Engineer: The target is a CZB domain-containing protein from Acidithiobacillus: MRTSTEGFSSLFQQILTQLDRLRFDIDASIDAFAQGEIPPEILLTIAKADDVRWVSQVLEAVAGNDLRFQSDEWADHCACRLGKWMDGPGQEKFGKLPEFVALAEVHPEVHQTGKAVIAAFHSGDSSAVSAGVERLRQLSVLVQEKLDALRGSILSTERVEDSDPVLLTKA

The starting nanobody, numbered sequentially like the target, is: QVQLQESGGGLVQPGGSLRLSCAASGTTSDLFFLGWYRQAPGKERELVASIFVTGFTNYAESVEGRFTISRDNVKNTLYLQMNSLKPEDTAMYYCRDITSGSWGQGTQVTVSS

Predicted starting complex, target first:
Amino acid sequence: MRTSTEGFSSLFQQILTQLDRLRFDIDASIDAFAQGEIPPEILLTIAKADDVRWVSQVLEAVAGNDLRFQSDEWADHCACRLGKWMDGPGQEKFGKLPEFVALAEVHPEVHQTGKAVIAAFHSGDSSAVSAGVERLRQLSVLVQEKLDALRGSILSTERVEDSDPVLLTKA
Amino acid sequence: QVQLQESGGGLVQPGGSLRLSCAASGTTSDLFFLGWYRQAPGKERELVASIFVTGFTNYAESVEGRFTISRDNVKNTLYLQMNSLKPEDTAMYYCRDITSGSWGQGTQVTVSS
């Protein structure tokens, strides 16, 4: 017969499961909204939050027993919506911007480093985990800076288009 | 699968230098995170230095300032320059592709007067 402590732990696990479902549903809704031509500056703000969350999930997995990272499929399942945007609409519209190119050079390393940290964790290699975590935190800061720079460049480009003399003479 | 082959080990006196090499062949498109490990007799294998494809490096405290890890992404070769060698550096040295988990066969470094 389970103790009240075990019953409380089961309730806590149910709450965590429901929070994960909510996160999944929110992500699916954002993905569907982004497919409908969300303004790029809003998408890049969302992508910045995605980076923070992805890094946090990797760090949580290596700090505890997150069964979601025991599957190779799950490791790839956290595919970044930023990466999808950069391989498609972002590339088409903004691929020549220096800020886009700079982001494209750094962004894949975040995912590669996260995967390397998880692999080191599964092999029990705490020193490699520490080295990877140090790099992952550094990369997260760098990607956020590149996202901010790209967002700024896109907004500046839109201001130039909006400053068409005809458009400016209309109040 | 990636295949890793170390070379450059040997016998050297304290204060001496050695340069280890690790040649990668096979599936080398994803050599993202590489490292040198060492295992002294009776001890666990430990990470000595690591390097990312972009050149970012990390070192164990015991070798920092004396060892330099580097890589040639064109030749798919990993290096370890070991200077100011001490008897405590005596170990079998292994190259590893940390992401895939693949290991080399090892090369012996012996520091003895």

Analyst: Every structure and outcome here is computed, so the verdicts reflect predicted interfaces rather than measured affinities.

Engineer: What does N58I, in the nanobody's CDR2, do?

Analyst: The candidate is far inferior to the starting design by the score. Asn58 rests against the target's Ala131 and hydrogen-bonds to its Glu134. Isoleucine's branched, nonpolar side chain cannot make that bond and may fit poorly there. The model finds no reliable binding arrangement, so the starting design remains the current lead.

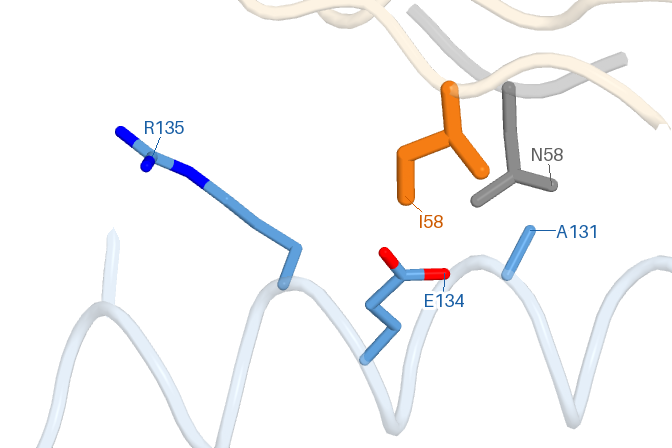
N58I beside target Ala131, Glu134 and Arg135, with the old side chain in gray, the new one in orange and target residues in blue. Dashes in these pictures mark polar contacts in a single prediction; a bond that most other predictions lack is treated as absent in the text.

Engineer: How about G101N, in CDR3?

Analyst: It is expected to be a stronger binder and becomes the current lead. Neither glycine nor asparagine keeps a consistent contact with the target, so the contacts don't explain the gain.

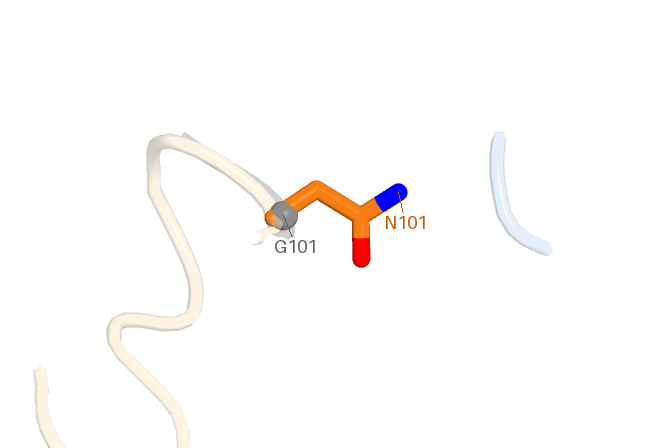
G101N, with no target residue near enough to be drawn.

Engineer: What if T54S and N58S are added together in CDR2?

Analyst: The pair is superior by the score, and both mutations carry forward. Thr54 hydrogen-bonds to the target's Glu109 and Arg135, while Ser54 keeps only the Arg135 bond. Ser58 gives up the bond to target Glu134 and only grazes that residue and Ala131. Meanwhile, the binder's Phe52 gains contact with target Gly132. Smaller side chains may let the loop settle better, though neither mutation can be credited alone. Since this gain comes without the Glu134 bond, poor fit looks the likelier problem with Ile58.

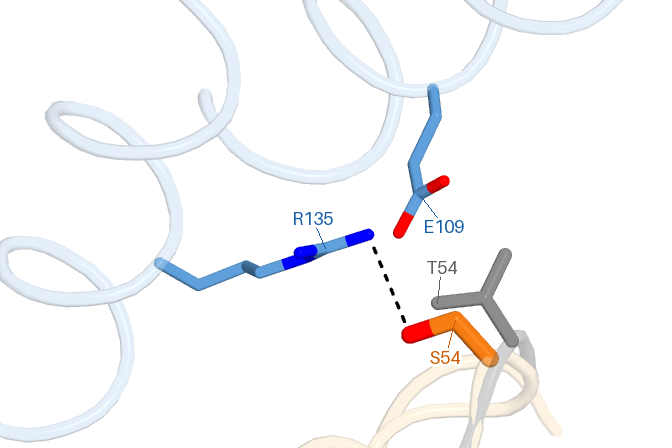
T54S with target Glu109 and Arg135.

Engineer: And F56W, in the same loop?

Analyst: It is about level with the current lead by the score, so Phe56 stays. Phenylalanine lies against the target's Glu134, Arg135 and Gln138. Tryptophan keeps the first two contacts, reaches Ala131 and hydrogen-bonds to Gln138, yet these additions bring no clear predicted benefit.

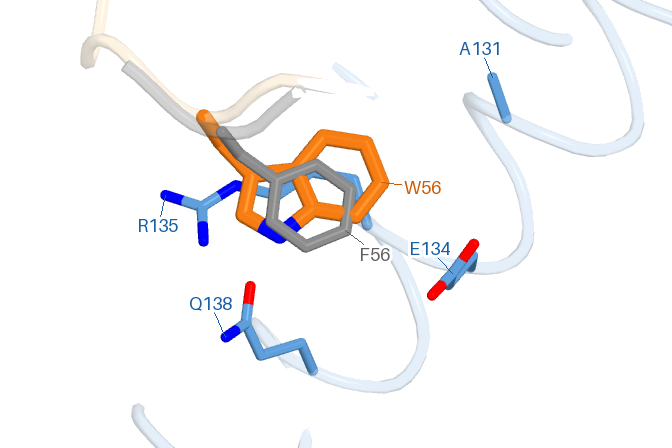
F56W among target Ala131, Glu134, Arg135 and Gln138.

Engineer: What about F56Y?

Analyst: Predicted binding is essentially unchanged, and so is the current lead. Tyr56 keeps the target's Arg135 and Gln138 but loses Glu134, and the binder's Phe52 loses target Gly132. All three aromatic rings lie against Arg135, whose flat guanidinium group suits such partners, which may be why they are interchangeable here.

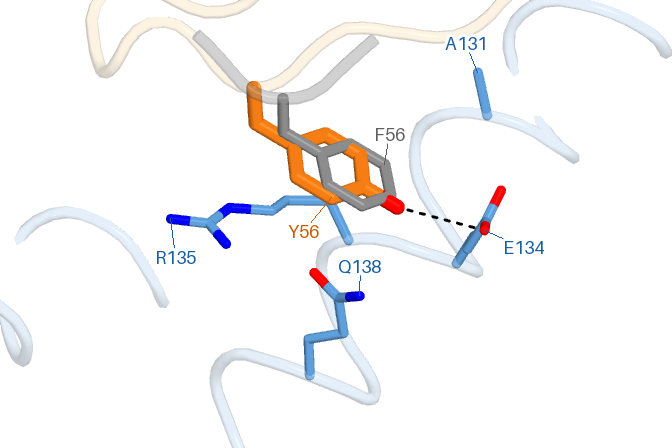
F56Y with target Ala131, Glu134, Arg135 and Gln138.

Engineer: How does I98S fare in CDR3?

Analyst: It is much less likely to bind, by the model, and is dropped. Ile98 makes a nonpolar contact with the target's Ala128, whereas with serine the complex has no dependable placement. A small polar group probably cannot cover that surface or support the loop as isoleucine does.

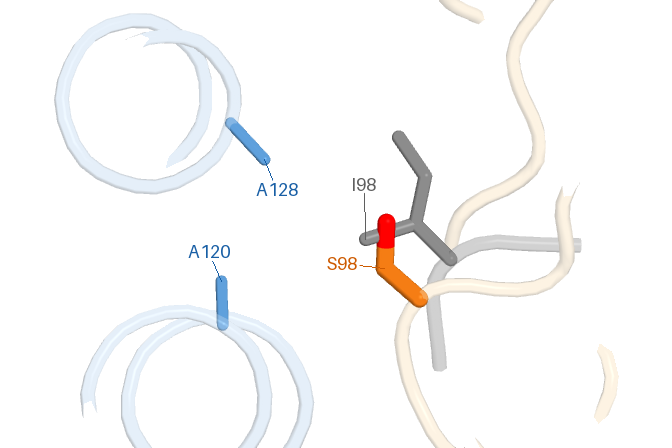
I98S near target Ala120 and Ala128.

Engineer: Suppose F32M in CDR1 is combined with R96K and I98K in CDR3.

Analyst: That candidate is expected to be a far weaker binder and is set aside. In the current lead, Phe32 spans the target's Glu109, Gln112, Thr113 and Ala116. Arg96 hydrogen-bonds to target Ser123 and forms a salt bridge with Asp125, and Ile98 meets target Ala128. The mutations remove a ring, alter a charged group and put a charge at a nonpolar contact. No credible complex emerges, and their effects cannot be separated.

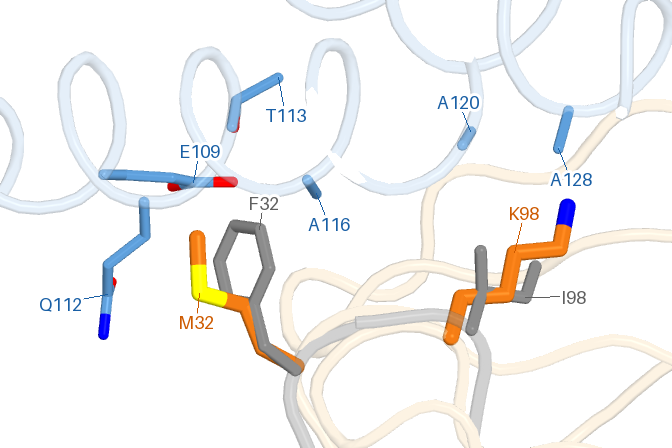
F32M and I98K, laid onto the earlier design's pose, with target Glu109, Gln112, Thr113, Ala116, Ala120 and Ala128.

Engineer: What happens with F52Q and F56H in CDR2, plus T99S in CDR3?

Analyst: By the score, this is far inferior, and the current lead stands. Phe52 covers the target's Thr113, Gly132 and Arg135, and Phe56 also leans on Arg135, while Thr99 only brushes target Ala116 and Ala119. The model cannot place the mutant with any certainty. Making both phenylalanine sites more polar is a plausible cause, but no mutation is isolated.

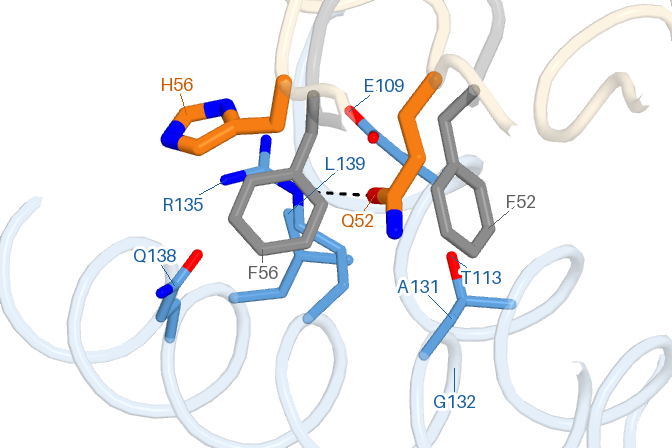
F52Q and F56H with target Glu109, Thr113, Ala131, Gly132, Arg135, Gln138 and Leu139.

Engineer: And F33W, F56W and T99V, one in each CDR?

Analyst: This candidate is more likely to bind, by the model, and becomes the current lead. Phe33 touches the target's Ala116 and Ala128, and Trp33 extends that to Ala131 and Gly132. Such small residues leave room for a broad ring to lie against the helices. Val99 turns a glancing contact with target Ala116 into a firm one, and Trp56 hydrogen-bonds to target Gln138. In exchange, Phe52 loses target Gly132 and Ile98 loosens from target Ala128. F56W alone is neutral, which suggests the gain involves position 33, position 99 or the combination.

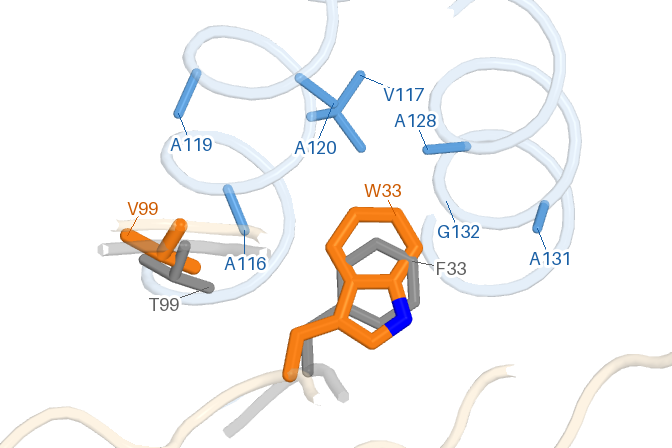
F33W and T99V with target Ala116, Val117, Ala119, Ala120, Ala128, Ala131 and Gly132.

Engineer: What do S54A, S58R and I98V do on that background?

Analyst: They are expected to give a much weaker binder and are not kept. Ser54, which in the current lead hydrogen-bonds to the target's Glu109, loses that bond as alanine. Val98 only skims target Ala120, where isoleucine also skims Ala128. Arg58 gains a good deal over serine: hydrogen bonds to target Ser130, contact with Ala131 and a salt bridge with Glu134. Trp56 also sits closer against target Gln138. Extra contacts evidently don't ensure a better prediction, and which mutation is responsible is unclear.

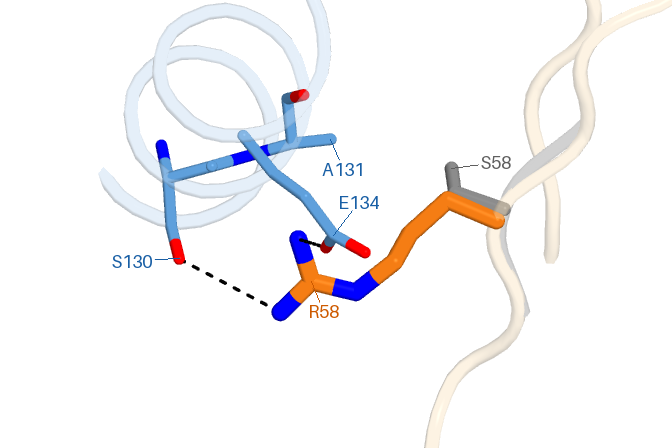
S58R with target Ser130, Ala131 and Glu134.

Engineer: How about R96N with I98P?

Analyst: The score ranks this candidate as far inferior, so both are discarded. Asn96 loses arginine's links to the target's Ser123 and Asp125. Pro98 does nestle against target Ala128, and Trp56 adds close contact with target Gln138. Proline's rigid backbone might distort CDR3, but that cannot be separated from the change at position 96.

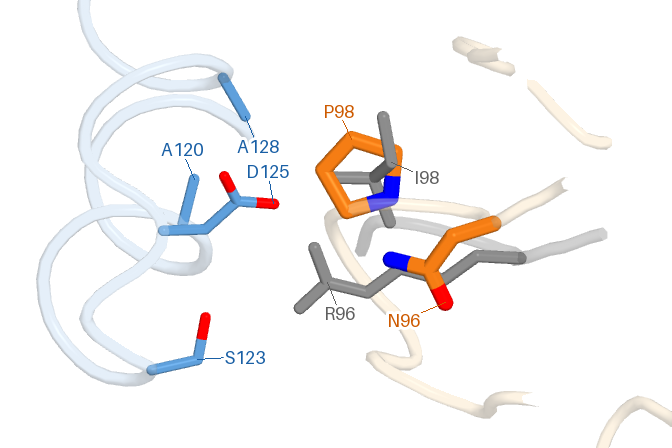
I98P and R96N with target Ala120, Ser123, Asp125 and Ala128.

Engineer: What comes of F32N and W56Y?

Analyst: The model makes this candidate less likely to bind, and the current lead holds. Asn32 retains only a faint contact with the target's Gln112, out of the broad patch that phenylalanine covers. Tyr56 loses target Glu134 but keeps Arg135 and the bond to Gln138. Since tyrosine and tryptophan perform alike in the earlier background, losing the ring at 32 is the likelier cause.

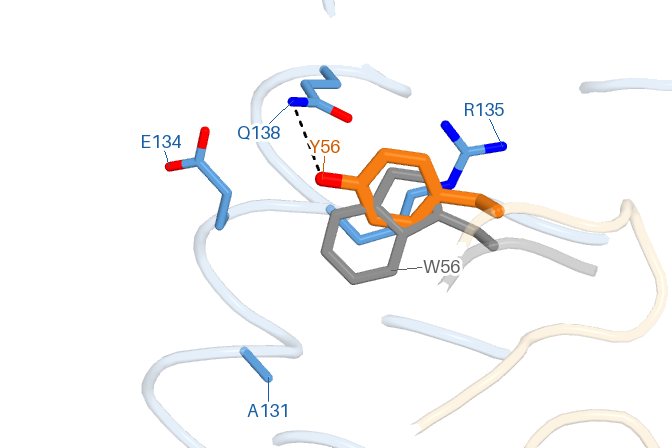
W56Y beside target Ala131, Glu134, Arg135 and Gln138.

Engineer: And F32I, F52T and N101S together?

Analyst: A far weaker binder is expected, so none carries forward. Phe32 and Phe52 both meet the target's Thr113, with Phe52 also against Arg135, while Asn101 just brushes target Ser123. The mutant has no well-defined binding position. Shorter, branched side chains may fail to replace the two flat rings, though the individual effects are unknown.

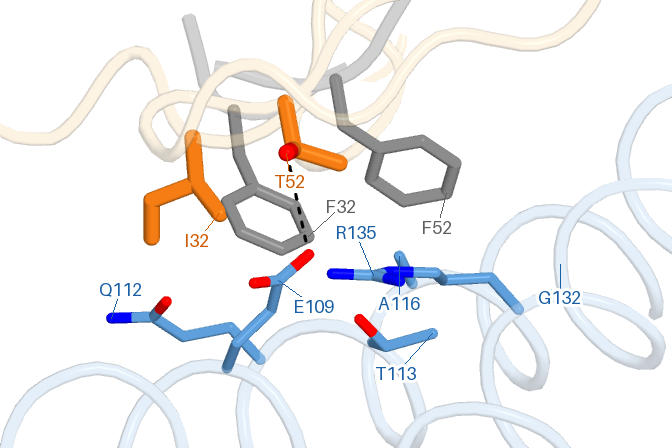
F32I and F52T with target Glu109, Gln112, Thr113, Ala116, Gly132 and Arg135.

Engineer: What about W33L with S54W?

Analyst: It is inferior by the score and is not adopted. Leu33 touches only the target's Ala120, leaving tryptophan's alanine and glycine patch. Trp54 trades the bond to target Glu109 for contact with Thr113 and Arg135. The nanobody also shifts: its framework Tyr37 loses target Asp125, Leu47 moves from target Ser127 to Asp125, Ser50 bonds to that aspartate, and Phe52 reaches target Ala128. Moving bulk from one site to the other seems to impose a poorer fit.

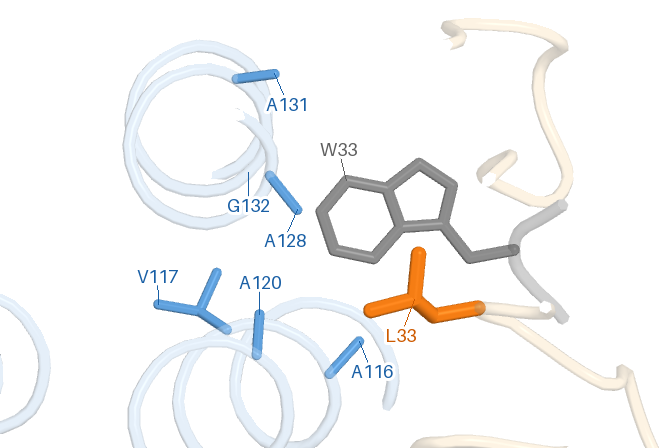
W33L with target Ala116, Val117, Ala120, Ala128, Ala131 and Gly132.

Engineer: How do S58A and R96T fare?

Analyst: The candidate is about as likely to bind, by the model, and the current lead stays. Ala58, like serine, just grazes the target's Ala131. Thr96 loses both the bond to target Ser123 and the salt bridge with Asp125, while the binder's Asn101 settles against Ser123, perhaps compensating. So Arg96 is dispensable here, and its loss alone may not explain the earlier setbacks.

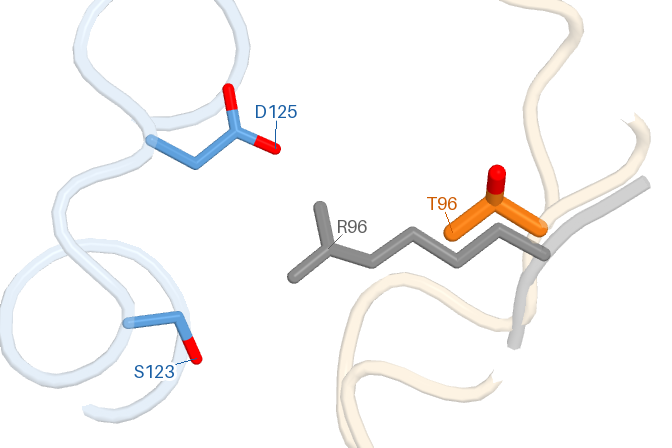
R96T with target Ser123 and Asp125.

Engineer: And S54K, R96Y and V99I?

Analyst: That combination is far inferior by the score and is dropped. Lys54 exchanges the bond to the target's Glu109 for one to the backbone of Glu105. Tyr96 makes only slight contact with target Asp125, and Ile99 keeps valine's contact with target Ala116. Elsewhere, Phe32 loses that alanine and Trp56 draws closer to target Gln138. The bulkier replacements may disturb the fit, but none can be singled out.

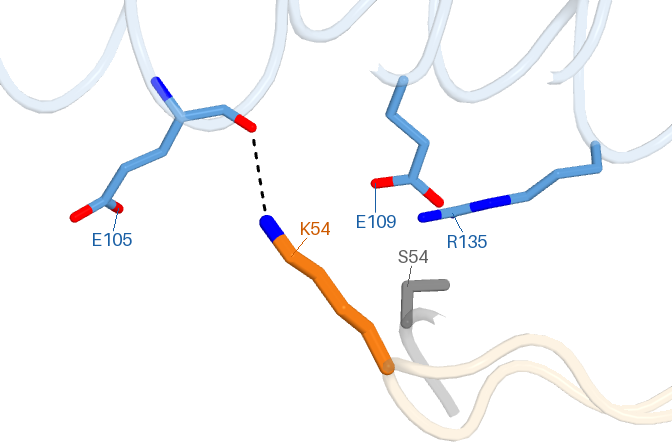
S54K with target Glu105, Glu109 and Arg135.

Engineer: Which design is best overall?

Analyst: The current lead, carrying F33W, T54S, F56W, N58S, T99V and G101N. It is far superior to the start by the score, and its interface is predicted with confidence. Its sequence is: QVQLQESGGGLVQPGGSLRLSCAASGTTSDLFWLGWYRQAPGKERELVASIFVSGWTSYAESVEGRFTISRDNVKNTLYLQMNSLKPEDTAMYYCRDIVSNSWGQGTQVTVSS

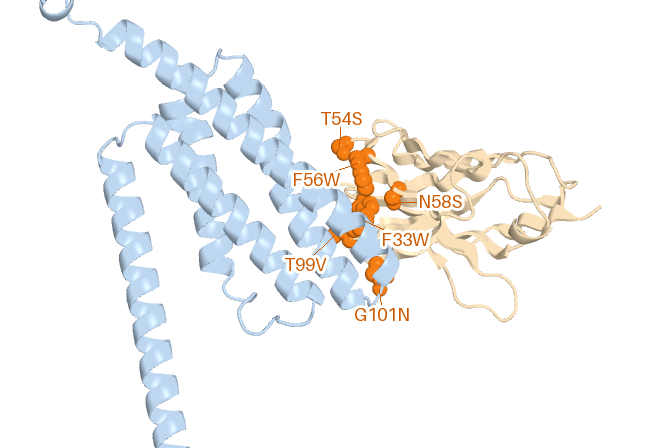
The final complex, with the target pale blue, the binder pale orange and side chains that differ from the start as orange spheres.

Engineer: What does this target want from a binder?

Analyst: The predictions favor aromatic rings laid across its helices: Phe32 over the target's Glu109, Gln112, Thr113 and Ala116, Trp33 over the small residues Ala116, Ala128, Ala131 and Gly132, and Phe52 against Thr113 and Arg135. At binder position 56, phenylalanine, tyrosine or tryptophan suits target Arg135. They also favor small residues at 54 and 58, with Ser54 bonding to target Glu109, along with Val99 against target Ala116, Ile98 despite its light contact, and Asn101 for reasons that remain unclear.

The binder's Tyr37 and Arg96 engage target Asp125, and Leu47 meets target Ser127, although threonine at 96 is tolerated alongside Ala58. The clearest things to avoid are isoleucine at 58 and serine at 98. With less certainty, because those mutations come in combinations, the predictions also disfavor removing the rings at 32, 33 or 52 and adding bulk at 54 or 58.